Q: The target is AlpA, a putative DNA-binding transcriptional regulator from Paraburkholderia: MDGYAKALEKRNRTINLDSDERLRIIDVLQVLKVSKSTFFDGIKSGRYPAADGRDGRMPFWRTSTIKPYARNAGGEQ

The starting nanobody, numbered sequentially along its chain, is: QVQLVESGGGSVQAGGSLRLSCAASGSGSRLTTMGWYRQAPGKQRELVAAINSDGRTLYADFVKGRFTISRDNAKNTVYLQMNSLKPEDTAVYYCKANYIPYDGDPVGLAYWGQGTQVTVSS

The two are predicted to dock like this:
């Protein structure tokens, strides 16, 4: 993930959480507005969801999985 | 490998109650969060409720206190008590469990059950 900053520079896109798409980690960090380390720590602690699957070696999260965490949904720890 | 088996679905009249159960088998000690999603025909799958191994919970806004999620860590089983059911709650309900296979895995993997139908008649 050392390429995270470079990927962010190359990916300036709007993510529609109501569409059914597969988000890469860079997209998830953009939506949640958290650092990579905060996201990974949150997955370990249960604050954030584990990956829904992988495309090849690349983990993905579906938009429906991420949506509850992006809008200050209730119950967040 | 983790397998999730849901039970407790069925048909009920509006205002009624159902209790869903989901038992995880396999490497259950490495489960962090378990929960429930639902999907009605033609709609996106949506979170209903989630619960961590330490008991912290998250509920979707539409739940509005009608559903209660709970967890028995010894049995690796999560429950969803659904009260005051409405026709809008009609959907297939899916159990989900987040699995972290080892300490070095930063993202883990979610496992899903096959789903159980809940039908609420007006």
């Amino acid at each position: 993930m050392d390429g995270y900053a470079k990927a962010l520079e190359k990916r300036n896109r709007t993510i529609n959480l109501d569409s059914d798409e597969r988000l890469r980690i860079i997209d998830v960090l953009q939506v949640l507005k958290v650092s990579k380390s905060t996201f990974f720590d949150g997955i370990k602690s249960g604050r954030y969801p584990a990956a829904d699957g992988r495309d090849g070696r690349m983990p993905f999260w579906r938009t429906s999985t991420i949506k509850p965490y992006a809008r200050n949904a209730g119950g967040e720890q | 490998q983790v397998q999730l088996v849901e039970s407790g679905g069925g048909s009920v009249q509006a205002g009624g109650s159902l209790r869903l159960s989901c038992a995880a088998s396999g490497s259950g000690s490495r489960l962090t969060t378990m929960g429930w999603y639902r999907q009605a025909p033609g709609k996106q799958r949506e979170l209903v409720a989630a619960i961590n191994s330490d008991g912290r919970t998250l509920y979707a806004d539409f739940v509005k206190g009608r559903f209660t999620i709970s967890r028995d860590n010894a049995k690796n089983t999560v429950y969803l008590q659904m009260n005051s059911l409405k026709p809008e709650d009609t959907a297939v309900y899916y159990c989900k469990a987040n699995y972290i296979p080892y300490d070095g895995d930063p993202v883990g993997l979610a496992y899903w059950g096959q789903g159980t139908q809940v039908t609420v008649s007006s």

A: Every structure and binding effect discussed here is computed rather than measured.

Q: The first mutant is T33L + R56K + L58F + A110V. Binder T33 and A110 hydrogen-bond to the target backbone at G46 and A51, while R56 and L58 graze target Q77 and Y69. Which is predicted to bind more tightly, this or the starting baseline?

A: The baseline. L33 rests on target G46 without the hydrogen bond, K56 has no steady partner, and F58 makes only faint contacts. V110 keeps the backbone bond. No single replacement can be blamed.

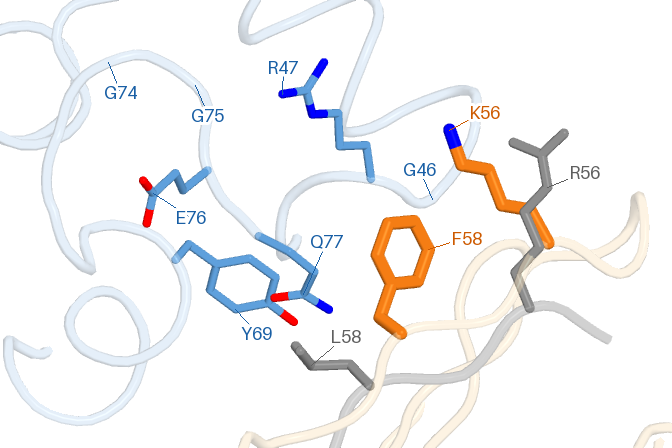
L58F and R56K near target G46, R47, Y69 and Q77, with old side chains gray, new ones orange and target residues blue. Dashes in these pictures mark polar contacts in a single prediction; the text counts only contacts that most of the models share.

Q: Would T33→S, at the CDR1 residue bonded to target G46, improve predicted binding?

A: Yes, and it becomes the baseline. Serine only brushes G46, but binder N98 gains contact with target P49 and a hydrogen bond to target A50's backbone. Removing a methyl group may let the surfaces settle together.

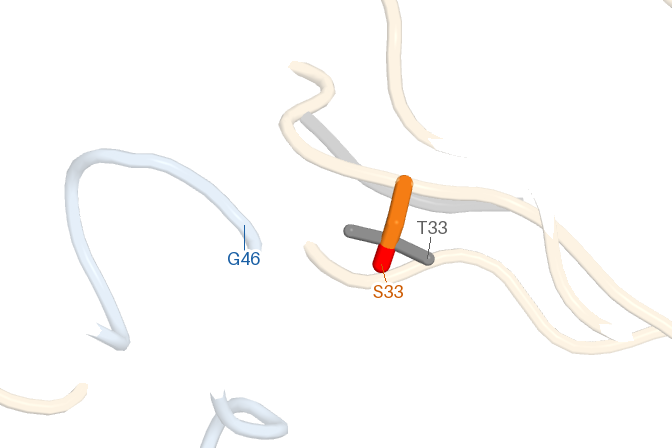
T33S beside target G46.

Q: In CDR3, D105 forms a salt bridge with target R54. What is the expected effect of D105→Q?

A: Much weaker predicted binding. Neutral glutamine hardly reaches R54, and binder V107 loses contact with target I43. The charge pair probably anchors the loop.

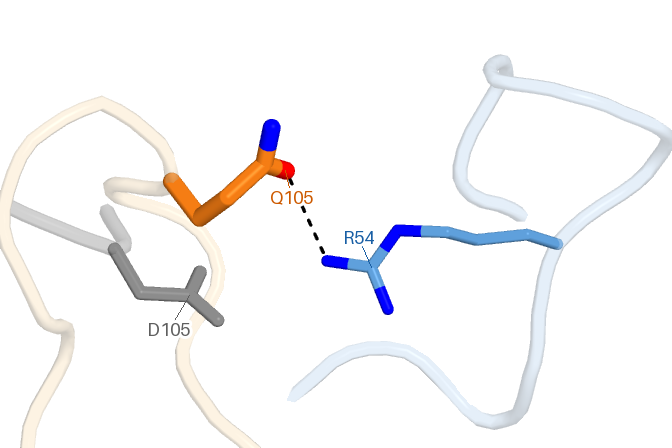
D105Q beside target R54.

Q: CDR3's L109 lightly touches target A50 through G53. Is L109→M or the baseline predicted to bind more tightly?

A: The baseline. Methionine packs against target G53 and contacts appear elsewhere, but binder V107 again loses target I43, which may outweigh those gains.

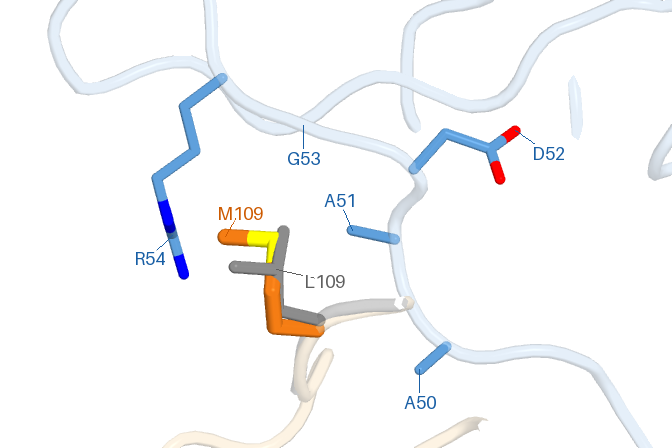
L109M beside target A50 through R54.

Q: Binder N52 hydrogen-bonds to target G46, N98 to A50 and A110 to A51, while R56 grazes target S45 and R47. Would N52F + R56N + N98Y + A110N improve predicted binding?

A: No, it is a large setback, with no reliable pose. Aromatic rings may crowd sites where asparagines bonded to the target backbone, but the replacements cannot be judged separately.

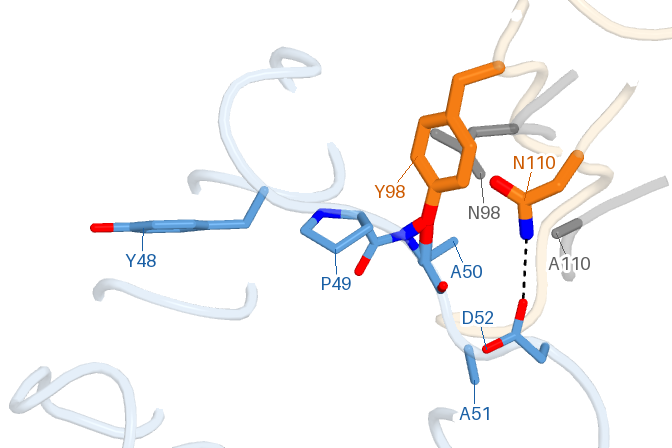
N98Y and A110N near target Y48 through D52.

Q: CDR3's G108 skims target A50, A51 and R54. What should G108→N do?

A: It is expected to diminish binding sharply. Asparagine bonds to target I43's backbone, but the pose shifts, and binder V107 loses both its I43 contact and its backbone bond to target A51. The loop probably needs glycine's small size or flexibility.

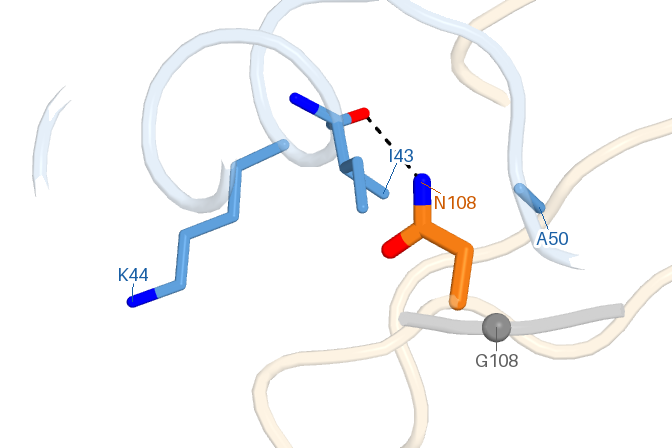
G108N near target I43, K44 and A50.

Q: K96, at the base of CDR3, forms a salt bridge with target D52. Which has tighter predicted binding, K96→E or the baseline?

A: The mutant, which becomes the baseline. Glutamate gives up the bridge and only grazes target P49, while framework residues gain contacts: Y37 with target T65, and Q44 with target L17 and D18. Losing lysine may let the framework sit closer.

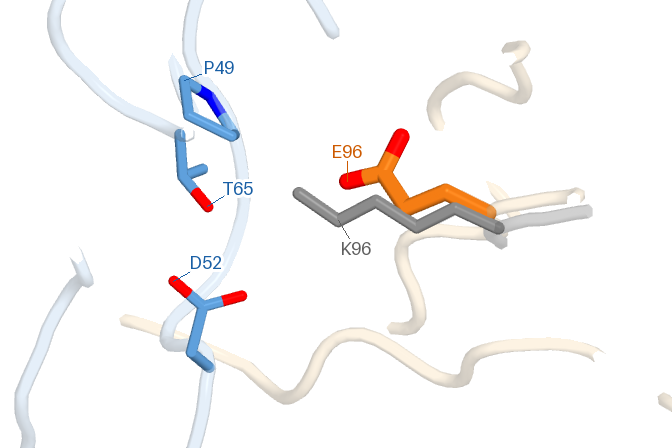
K96E near target P49, D52 and T65.

Q: In CDR2, N52 packs against target G46, L58 against Y69, and T57 grazes G75. Binder E96 brushes target P49. Would N52Q + T57A + L58K + E96T improve the prediction?

A: Yes, and all four carry forward. Q52 hydrogen-bonds to target S45's backbone and lies against G46 and R47. K58 bonds to target P68's backbone and packs against P68 and Y69. A57 and T96 have no steady partners. Longer polar side chains plausibly help by reaching the backbone, though neither is tested alone.

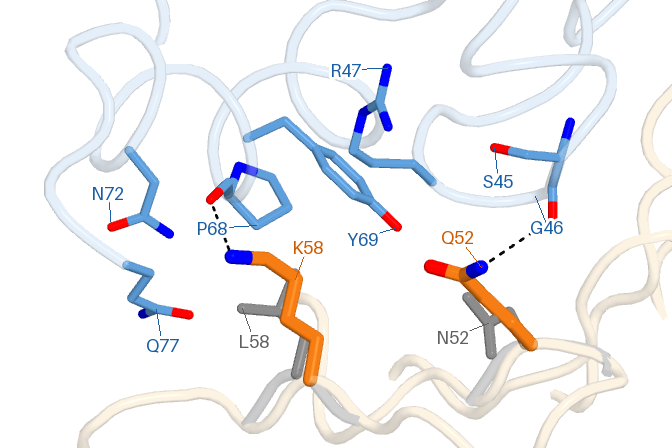
L58K and N52Q near target S45, G46, R47, P68 and Y69.

Q: Binder A57 has no lasting target contact. What is expected from reverting it with A57→T?

A: Essentially no effect on predicted binding, so alanine stays. Threonine merely brushes target Q77, suggesting this position contributed little to the previous gain.

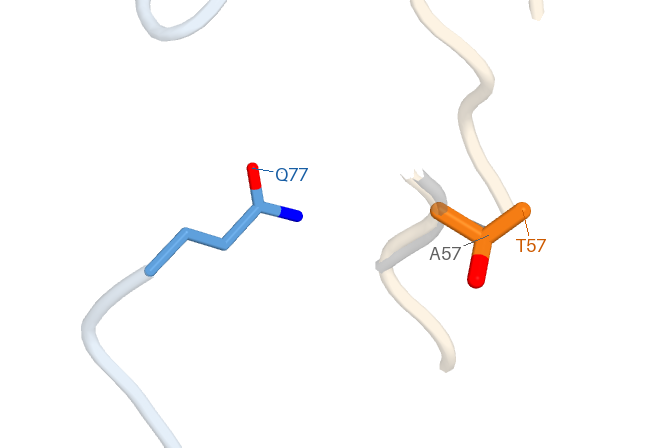
A57T near target Q77.

Q: Binder K58 holds target P68 and Y69, Y59 has no steady partner, and G108 skims target A50, A51 and R54. Binder V107 packs against target F40, I43, A51, P59 and W61. Is K58Y + Y59Q + V107Q + G108Q or the baseline predicted to bind more tightly?

A: The baseline, by far; the mutant has no dependable pose. Polar glutamine seems ill suited to valine's hydrophobic pocket, but the lost glycine or the other replacements could also be responsible.

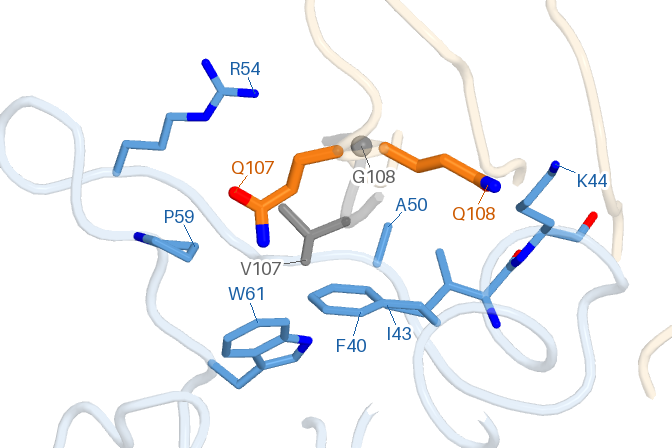
V107Q and G108Q near target F40, I43, R54, P59 and W61.

Q: CDR3's D103 makes no steady target contact. Would D103→S improve predicted binding?

A: No, it is a lateral change, and the baseline stays. Serine finds no partner either, so this charge appears unimportant to the interface.

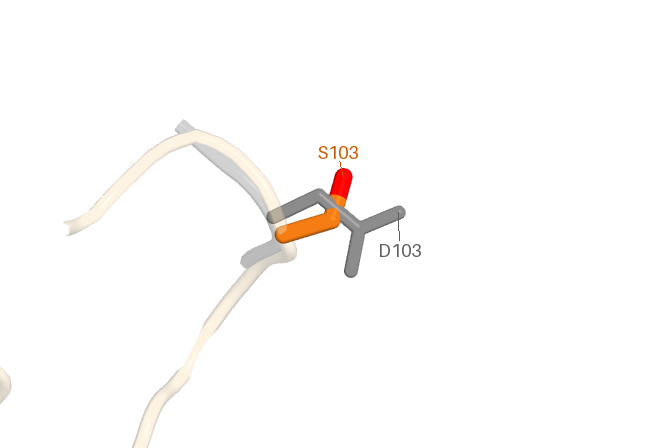
D103S, with no target residue close enough to draw.

Q: In CDR3, N98 contacts target P49 and A50, D105 pairs with R54, P106 rests on F40, and G108 skims A50, A51 and R54. What is expected of N98R + D105N + P106Y + G108P?

A: A steep fall in predicted binding, with no trustworthy pose. The mutant removes the charge and the glycine whose separate replacements were each costly, and moving a proline may reshape the loop.

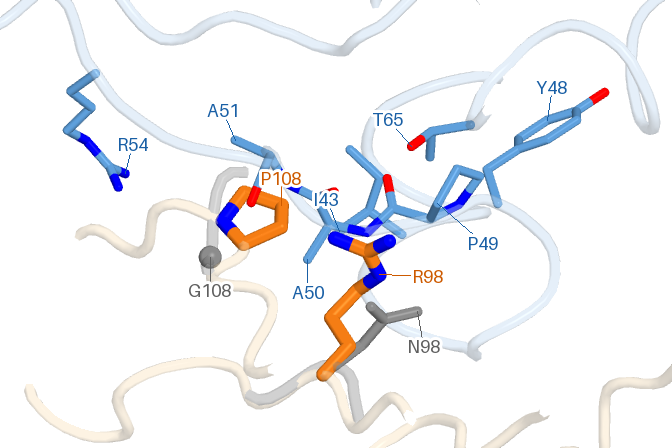
N98R and G108P, laid onto the earlier design's pose, near target I43, P49, A50, A51 and R54.

Q: Binder S33 sits against target G46, binder A50 grazes target Y69, and P106 and G108 lie by target F40 and A51 respectively. Which is predicted to bind more tightly, S33N + A50L + P106M + G108Q or the baseline?

A: The baseline, by a wide margin. No convincing pose emerges. Every replacement adds bulk, so crowding is plausible, though its source is unresolved.

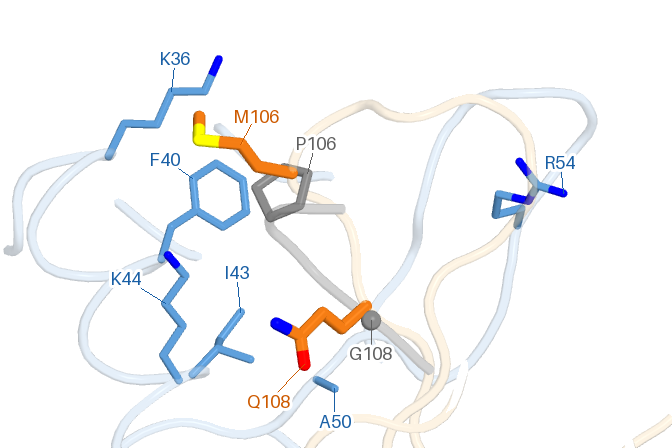
G108Q and P106M near target F40, I43, K44 and R54.

Q: CDR2's Y59 has no stable target contact. Would Y59→F improve the prediction?

A: No, the two look equivalent, and tyrosine stays. Phenylalanine also makes no steady contact, so the hydroxyl seems dispensable for binding.

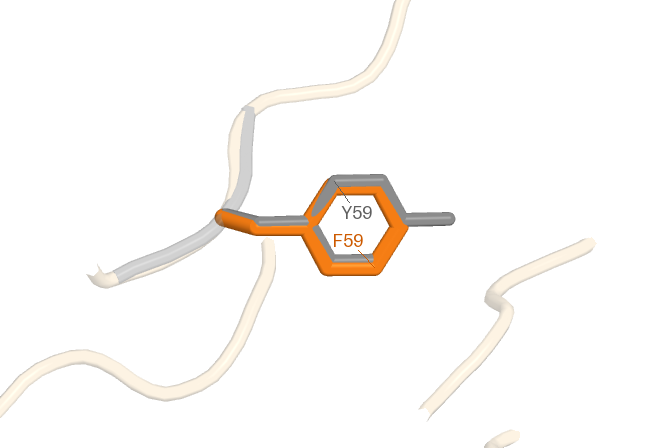
Y59F, with no target residue near enough to show.

Q: What is the expected effect of S33→N alone, where serine packs against target G46?

A: Weaker predicted binding. Asparagine keeps that contact and adds a hydrogen bond to G46's backbone. The original threonine also made such a bond and trailed serine, so size may matter more here.

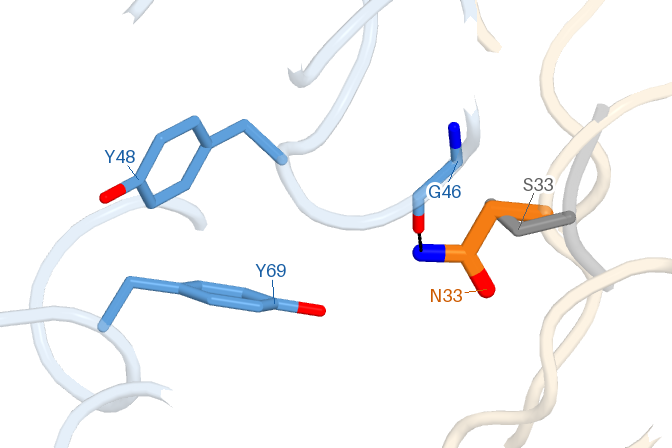
S33N near target G46, Y48 and Y69.

Q: And S33→Y, replacing that same serine against target G46: is the mutant or the baseline predicted to bind more tightly?

A: The baseline. Tyrosine touches target G46, Y48, P49 and Y69 and hydrogen-bonds to Y69. These extra contacts do not explain the decline, although it fits a preference for a small residue.

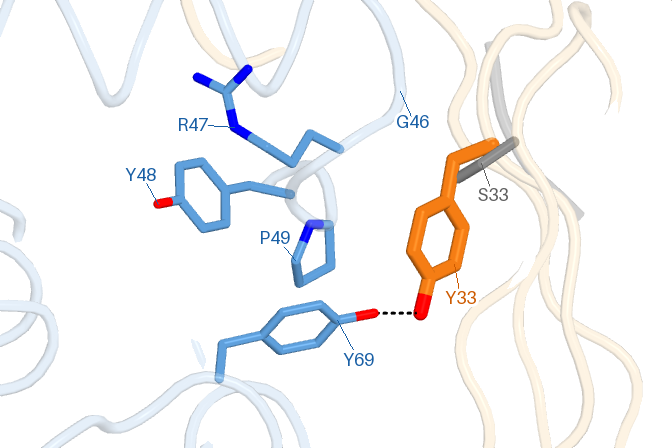
S33Y near target G46, Y48, P49 and Y69.

Q: Which design is best overall?

A: The one carrying T33S + N52Q + T57A + L58K + K96T. It is predicted to bind far better than the start, with moderate confidence in its interface: QVQLVESGGGSVQAGGSLRLSCAASGSGSRLTSMGWYRQAPGKQRELVAAIQSDGRAKYADFVKGRFTISRDNAKNTVYLQMNSLKPEDTAVYYCTANYIPYDGDPVGLAYWGQGTQVTVSS

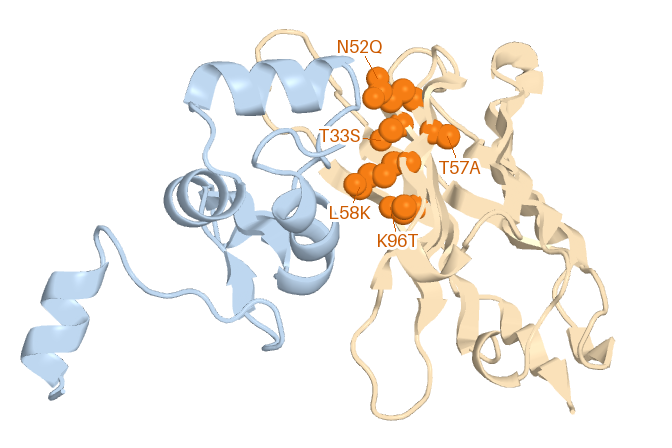
The final complex, target pale blue and binder pale orange, with side chains that differ from the start as orange spheres.

Q: What does this target want from a binder?

A: The predictions favor a CDR3 with hydrophobic V107 in the target's F40, I43, A51, P59 and W61 pocket, P106 against target F40, acidic D105 opposite target R54, and glycine at 108. Binder V107 and A110 pair their backbones with target A51, while N98 bonds to target A50.

They also favor small serine at binder position 33 against target G46, and long polar Q52 and K58 reaching the target backbone at S45 and P68. The framework adds polar contacts, including Y37 and R45 with target T65 and a salt bridge from D61 to target R71. Binder positions 57, 59 and 103 tolerate the replacements tried.

The predictions argue against bulk at binder positions 33 and 108, neutralizing D105, methionine at 109 and keeping lysine at 96 for its salt bridge. Added contacts seem a poor trade when they loosen V107 from its pocket.